# Antibody Fv variants against a GTP pyrophosphokinase

The starting design is an antibody Fv that sits across helices and adjoining loops of a GTP pyrophosphokinase from Pseudomonadota. All structures and effects on binding described here are computed rather than measured.

Target: MVLIEMALQRALSAYMGKVDKAGMPYILHPLRLMARFTDPFEQAVSLLHDVIEDSDTTAEDLLNEGFPEFVVEVVVILSRRRGESYADFIERICLNPLARKIKLADIEDNLNVLRLASLGESDLRRVSKYHQAWKRLSTFEAGQ

Starting design: VH: QITLKESGPTLVKPTQTLTLTCTVSGFSVTLASVHWIRQPPGKALEWLGVISPSGDKRYNAAFMSRLTITKDNSKNQVVLTMNNMDPVDTATYYCARTDPDHPALAYWGQGTLVTVSS VL: DIQMTQSPSSLSASVGDRVTITCKASQDNGSFLAWYQQKPGKAPKLLIYDASDRYTGVPDRFSGSGYGTDFTFTISSLQPEDIATYFCQQTALAQRTFGQGTKLEIK

Computed backbone of the complex, before any changes:
């Protein structure tokens, strides 16, 4: 089974029955991200980026399913930890080029507010947070 | 209460290796990055490097050939190792972390003066 | 590799004076610029982040402005306890860079 098919299968299993803030199937979000890339590893990370954060899936589960270690490492980097501030989370993502690339795409998709039926105050706070993170990630240069 | 504290030798001979330990409290090195900065007497602050919760590292290009930053998650410590010390490396060495809400360095240790001389 | 050039390198002013310090970056930083106060023998203390935002507990007399490459730090009415060295820092890159500092003294 090719890497993309493995990632699709895991993502479908992890997101089954979940909906986004617009009431649409949550799986559509990682599918939109995957479609932005042509590299199979970038596509796999896109599909898997929320499975640890948003389901019972663990990094060990992904390794046991045969995902490459470096793919699993980037998915772990993209998964916010309990007790971690959002700014600290963005800072550690900045230090990984692949995680940064995927997170930029993730934020850009989340900033598409036209999919929402309305914009409440909580939506505006979330948009502000995402815009701040996007500015940080897009201008950051990690160096060596 | 977030605190950081540097410890290690205060006198090092030229060519020797410096090892400094940053012990942190009020947060875990598994949740926030730790930076090292130094300041030669009477001179500007120099950023040395950073280690992330996941172990990703970045170093100042001017020092990267002799600089290593590691951490021990169980001890909540970050270790700076700098090889081939020279008298120009005499400085106060600080560890620091960013504020939870922005990338500026809000929390600093007291610093430790390291003198490099024969 | 971003160079931060601070001016002036030293400054003498009277209590109650408005003090202005400038910082220039060699390339565009957006708003990712911080200002620190450092007293002799002490670690730097964060005053301003994101070019203009006052850190918690910092008195209103301290302010910052600027975007891109040109940044300004202002003390609106100098107090005796403000004797210190002030540093700017770019925070846009992993490799942080500091200005050389401005030593502020009271006449």
């Amino acid at each position: 089974m090719v890497l993309i098919e493995m990632a699709l299968q895991r993502a479908l299993s992890a997101y089954m029955g979940k909906v986004d803030k617009a009431g649409m199937p949550y799986i559509l979000h990682p599918l939109r991200l995957m479609a932005r890339f042509t590299d199979p590893f970038e596509q796999a990370v896109s599909l898997l980026h929320d499975v640890i954060e948003d389901s019972d899936t663990t990094a060990e589960d992904l390794l046991n399913e045969g995902f490459p270690e470096f793919v699993v490492e980037v998915v772990v980097i993209l998964s916010r930890r309990r007790g971690e501030s959002y700014a600290d989370f963005i800072e550690r993502i900045c230090l990984n080029p692949l995680a940064r690339k995927i997170k930029l795409a993730d934020i850009e998709d989340n900033l598409n507010v036209l999919r929402l039926a309305s914009l409440g105050e909580s939506d505006l706070r979330r948009v502000s947070k995402y815009h701040q993170a996007w500015k940080r990630l897009s201008t950051f240069e990690a160096g060596q | 209460q977030i605190t950081l504290k540097e410890s290690g030798p205060t006198l090092v001979k030229p060519t020797q290796t410096l090892t400094l330990t940053c012990t942190v409290s009020g947060f875990s090195v598994t949740l926030a990055s730790v930076h090292w900065i130094r300041q030669p007497p009477g001179k500007a602050l120099e950023w040395l490097g950073v280690i992330s919760p996941s172990g990703d590292k970045r170093y100042n290009a001017a020092f990267m050939s002799r600089l290593t930053i590691t951490k021990d998650n169980s001890k909540n410590q970050v270790v700076l190792t700098m090889n081939n010390m020279d008298p120009v490396d005499t400085a106060t060495y600080y560890c620091a972390r960013t504020d939870p809400d922005h990338p500026a360095l809000a929390y600093w240790g007291q610093g430790t003066l390291v003198t490099v001389s024969s | 590799d971003i160079q931060m050039t601070q001016s002036p390198s030293s400054l003498s002013a009277s209590v109650g004076d408005r003090v202005t310090i400038t910082c220039k970056a060699s390339q565009d930083n957006g708003s990712f610029l911080a200002w620190y106060q450092q007293k002799p023998g002490k670690a730097p203390k964060l005053l301003i982040y994101d070019a203009s935002d006052r850190y918690t507990g910092v008195p209103d007399r301290f302010s910052g402005s600027g975007y891109g490459t040109d940044f300004t730090f202002t003390i609106s009415s100098l107090q005796p306890e403000d004797i210190a060295t002030y540093f700017c820092q770019q925070t846009a890159l992993a490799q942080r860079t500091f200005g050389q500092g401005t030593k502020l003294e009271i006449k």

Numbering is sequential along each chain, and binder residues are labelled heavy or light. The heavy chain covers the target's Arg81–Ser85 loop and the helix carrying Asp88, Arg92 and Leu95. The light chain meets target Glu91 and the stretch from Lys135 to Ala142. Each candidate is compared with the parent sequence, the best design up to that point.

## The light chain's CDR-L3

Light R96Q replaces an arginine that forms a salt bridge with target Glu91 but also lies near the like-charged target Arg136. The candidate comes out far behind in the prediction and has no reliable pose. The salt bridge probably outweighs any repulsion.

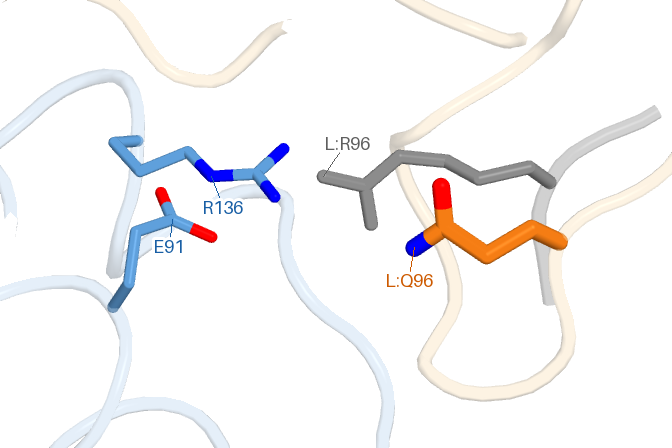
Light R96Q beside target Glu91 and Arg136, with the old side chain gray, the new one orange and target residues blue. The close-ups each come from a single predicted structure, whose polar contacts are dashed; the discussion ignores those that don't recur across predictions.

Light A94S adds a hydroxyl to an alanine that rests against target Phe140 and Ala142 and shares a backbone hydrogen bond with target Glu141. The mutation is computed to be strongly unfavorable. The binder's placement becomes uncertain, perhaps because a polar group suits this nonpolar contact poorly.

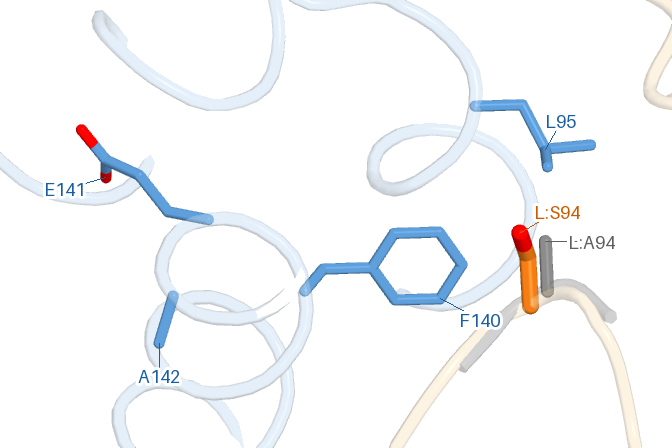
Light A94S with target Leu95, Phe140, Glu141 and Ala142.

Light L93I reshapes a side chain lying against target Glu141. The modelled interface improves, and this candidate becomes the parent sequence. Isoleucine keeps the contact, while heavy Asp56 now touches target Leu95 and heavy Thr98 hydrogen-bonds to target Asp88. These distant gains suggest a small shift in how the Fv sits.

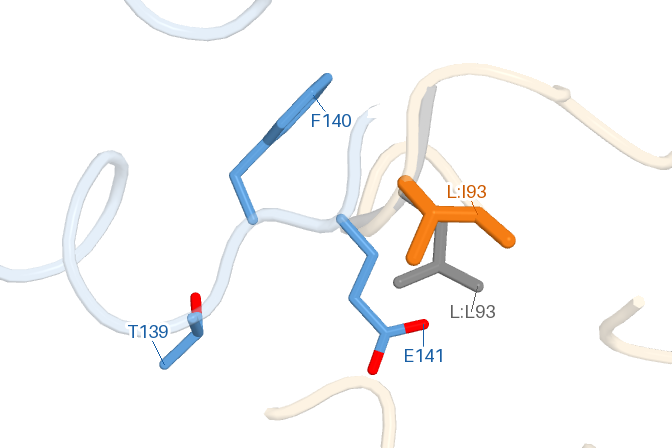
Light L93I with target Thr139, Phe140 and Glu141.

## Heavy-chain loops and neighboring light-chain contacts

Heavy P100D replaces a CDR-H3 proline whose backbone hydrogen-bonds to target Ser85. This candidate is expected to be a much weaker binder. No dependable structure emerges, but aspartate's short side chain holds its charge near the backbone, where it might disturb the loop.

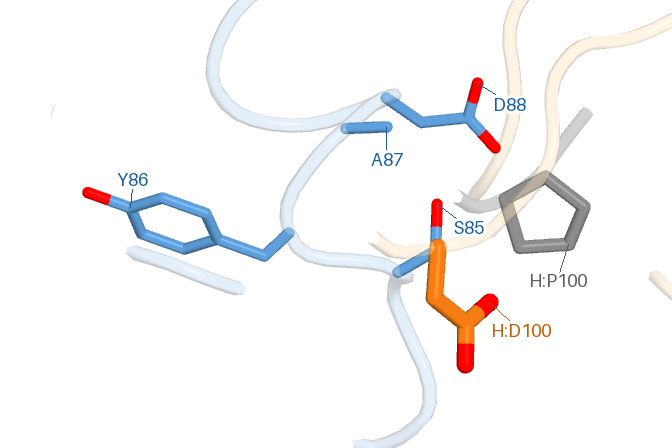
Heavy P100D with target Ser85, Tyr86, Ala87 and Asp88.

Heavy R58K is combined with light F32T/A94Y. In the parent sequence, heavy Arg58 hydrogen-bonds to the target backbone at Leu95, Ala142 and Gly143, light Phe32 lies against target Lys135 and Arg136, and light Ala94 meets target Phe140. The combination is far inferior by the score and cannot be placed confidently. Tyrosine may crowd the alanine's site, although no mutation can be singled out.

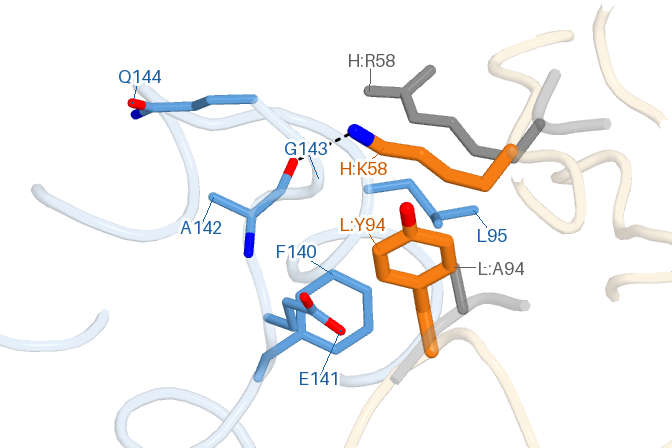
Light A94Y and heavy R58K with target Leu95 and Phe140 through Gln144.

Heavy L31S/P100E with light I93R alters three contacts: the leucine's with target Arg81, Gly83 and Glu84, the proline's with target Ser85, and the isoleucine's with target Glu141. The modelled interface deteriorates sharply, leaving no trustworthy pose. Lost nonpolar packing is one possible cause.

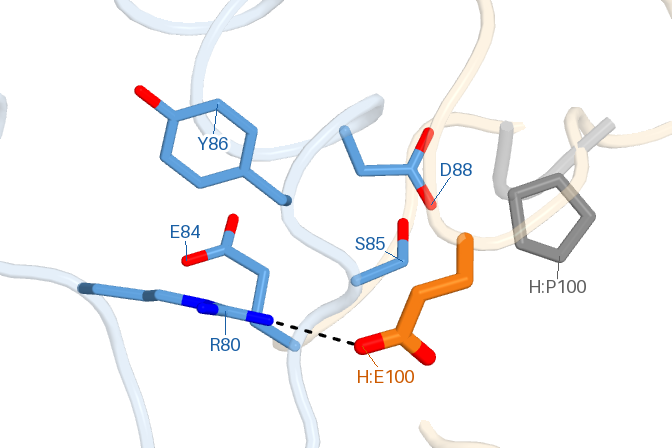
Heavy P100E with target Arg80, Glu84, Ser85, Tyr86 and Asp88.

## Around target Asp88

Heavy R97Q neutralizes the CDR-H3 arginine that forms a salt bridge with target Asp88. In the prediction, it falls far behind the parent sequence. The binding geometry is unresolved, but the charge pair, which glutamine cannot supply, appears important.

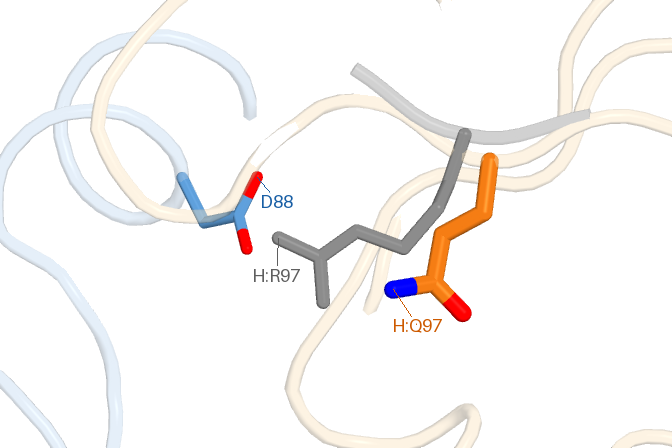
Heavy R97Q with target Asp88.

Heavy R58N/R97N/P100S puts small, neutral side chains at positions that bond, respectively, to the target backbone, target Asp88 and target Ser85. The set is computed to be highly unfavorable and yields no convincing complex. Given the preceding candidate, losing heavy Arg97 could suffice to explain this.

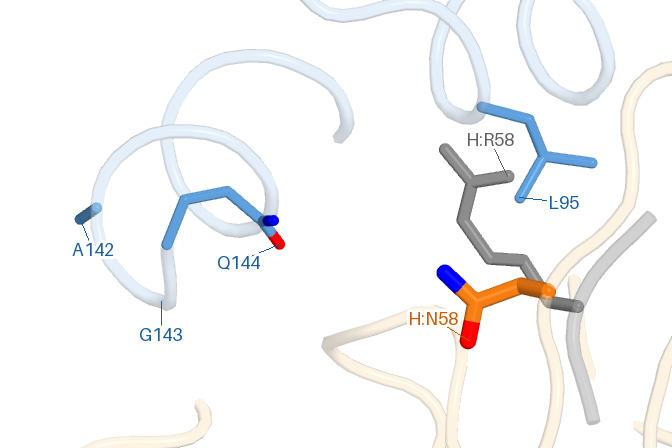
Heavy R58N with target Leu95, Ala142, Gly143 and Gln144.

Heavy A32N enlarges a CDR-H1 alanine that only grazes target Asp88. A much weaker binder is expected. Asparagine gains a hydrogen bond to that aspartate, so the contacts do not explain the decline.

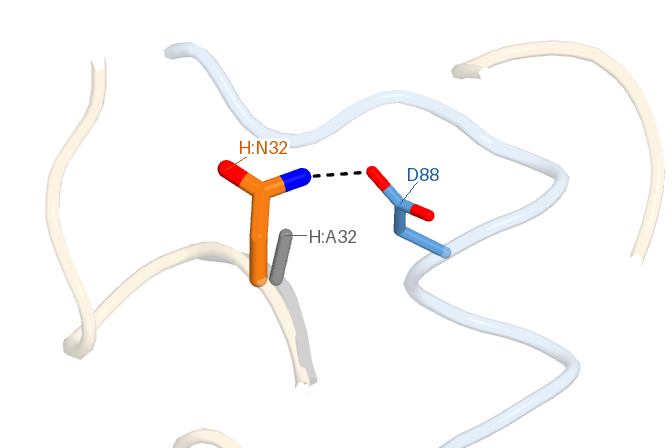
Heavy A32N with target Asp88.

Heavy A32N/P103W with light Q27K repeats that mutation while replacing a proline resting on target Arg136 and a glutamine at the fringe of target Glu141. The candidate is inferior by the score. Tryptophan contacts target Ala87, Ile90, Glu91 and Arg136 and hydrogen-bonds to the Ala87 backbone, while the asparagine and lysine make only marginal contact. However, heavy Arg97 loses its salt bridge, and heavy Pro53 and Asp56 lose their packing against target Arg92 and Leu95. These losses apparently outweigh the gains, which include new backbone hydrogen bonds from heavy Pro100 to target Tyr86 and Ala87.

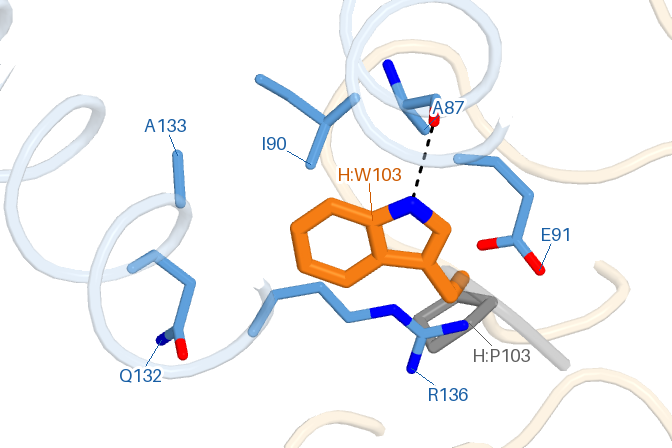
Heavy P103W with target Ala87, Ile90, Glu91 and Arg136.

Heavy P100E, now alone, again replaces the proline bonded to target Ser85. The prediction is essentially unchanged, and the parent sequence is retained. Glutamate preserves the backbone hydrogen bond, so proline is not essential. Its extra methylene may carry the charge farther from the loop than aspartate can.

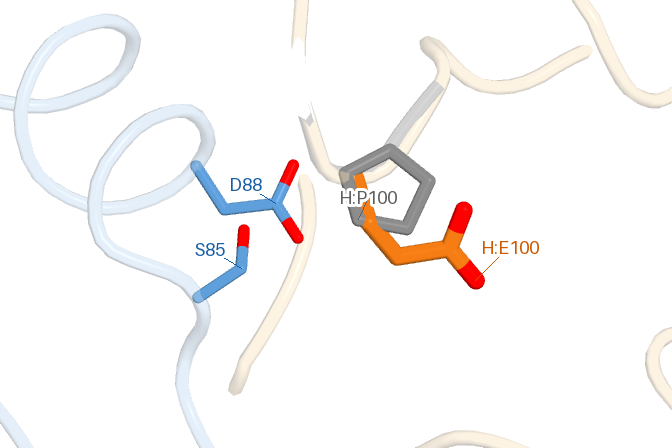
Heavy P100E with target Ser85 and Asp88.

## Around target Arg92 and Arg136

Heavy S54D/R58A/H102N changes a serine hydrogen-bonded to target Arg92, the arginine that engages the target backbone, and a histidine brushing target Ala87. The candidate comes out ahead in the prediction, and all three mutations are carried forward. Heavy Asp54 forms salt bridges with target Arg81 and Arg92 and touches target Ile77, whereas heavy Ala58 and Asn102 scarcely reach the target. Heavy Val50 and Ser52 gain contacts with target Leu95 and Arg92, respectively, and heavy Thr98 loses its hydrogen bond. The new charge pairs plausibly help, but no variant isolates their contribution.

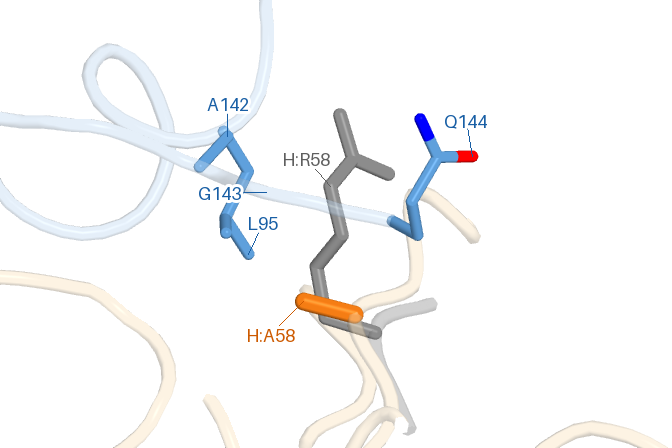
Heavy R58A with target Leu95, Ala142, Gly143 and Gln144.

Heavy L31D accompanies light F32Y/T91S. The leucine lies against target Arg81 and Gly83, the phenylalanine against target Lys135 and Arg136, and the threonine's backbone hydrogen-bonds to target Arg136. The modelled interface deteriorates greatly. Heavy Asp31 only skims target Arg81, Glu84 and Asp88. Light Tyr32 gains a hydrogen bond to the backbone of target Arg136 but loses the Lys135 contact, and light Ser91 keeps its bond. Reduced packing and a carboxylate near two acidic residues may both contribute.

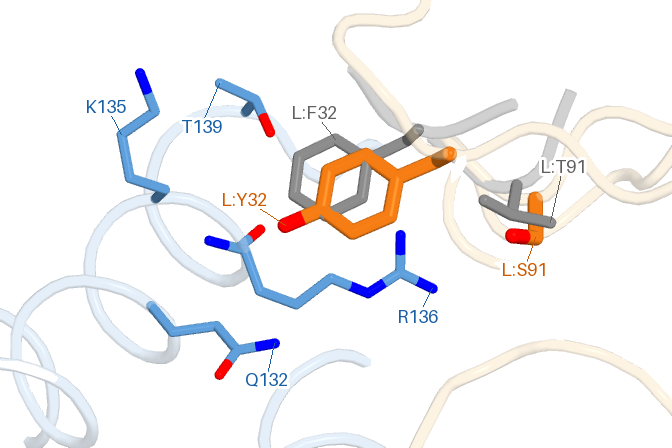
Light F32Y/T91S with target Gln132, Lys135, Arg136 and Thr139.

Light T91S alone removes a methyl group from the threonine bonded to target Arg136. The candidate is superior by the score and becomes the parent sequence. The backbone hydrogen bond persists, and the contacts offer no clear reason for the gain. The preceding decline therefore probably stems from heavy L31D, light F32Y or both.

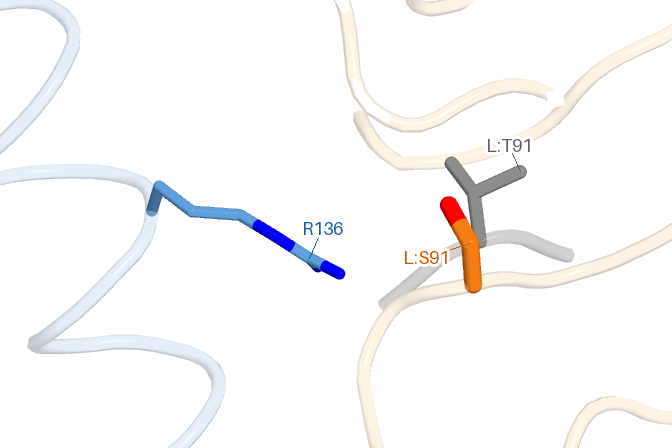
Light T91S with target Arg136.

## The interface as a whole

The best design carries heavy S54D/R58A/H102N and light T91S/L93I. It comes out far ahead of the start in the prediction, with a confidently modelled interface.

Final design: VH: QITLKESGPTLVKPTQTLTLTCTVSGFSVTLASVHWIRQPPGKALEWLGVISPDGDKAYNAAFMSRLTITKDNSKNQVVLTMNNMDPVDTATYYCARTDPDNPALAYWGQGTLVTVSS VL: DIQMTQSPSSLSASVGDRVTITCKASQDNGSFLAWYQQKPGKAPKLLIYDASDRYTGVPDRFSGSGYGTDFTFTISSLQPEDIATYFCQQSAIAQRTFGQGTKLEIK

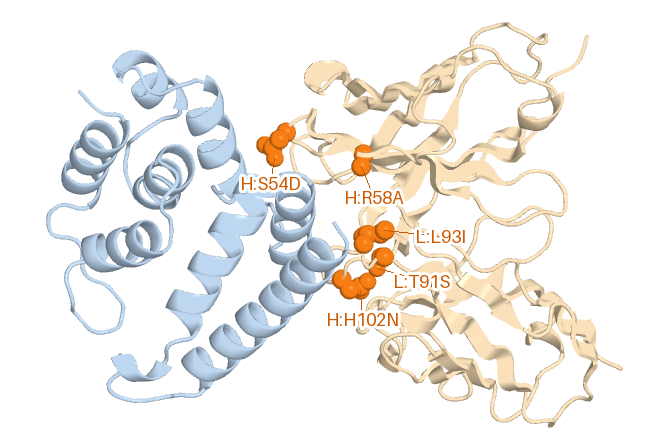
The final complex, with the target pale blue, the binder pale orange and side chains that differ from the start as orange spheres.

The predictions favor complementary charges along the target's Asp88–Arg92 helical face: heavy Arg97 against target Asp88, light Arg96 against target Glu91 and, on evidence from a combined change, heavy Asp54 against target Arg81 and Arg92. Around these, they favor alanine at light 94 and heavy 32, serine at light 91 and isoleucine at light 93. Nonpolar packing by heavy Leu31 and light Phe32 seems worth keeping, although neither is varied alone. Heavy 100 accepts proline or glutamate, and heavy 58 need not be arginine. The changes to avoid are neutralizing heavy Arg97 or light Arg96, placing aspartate at heavy 100, and swapping light Ala94 or heavy Ala32 for larger polar residues, even when a new hydrogen bond results.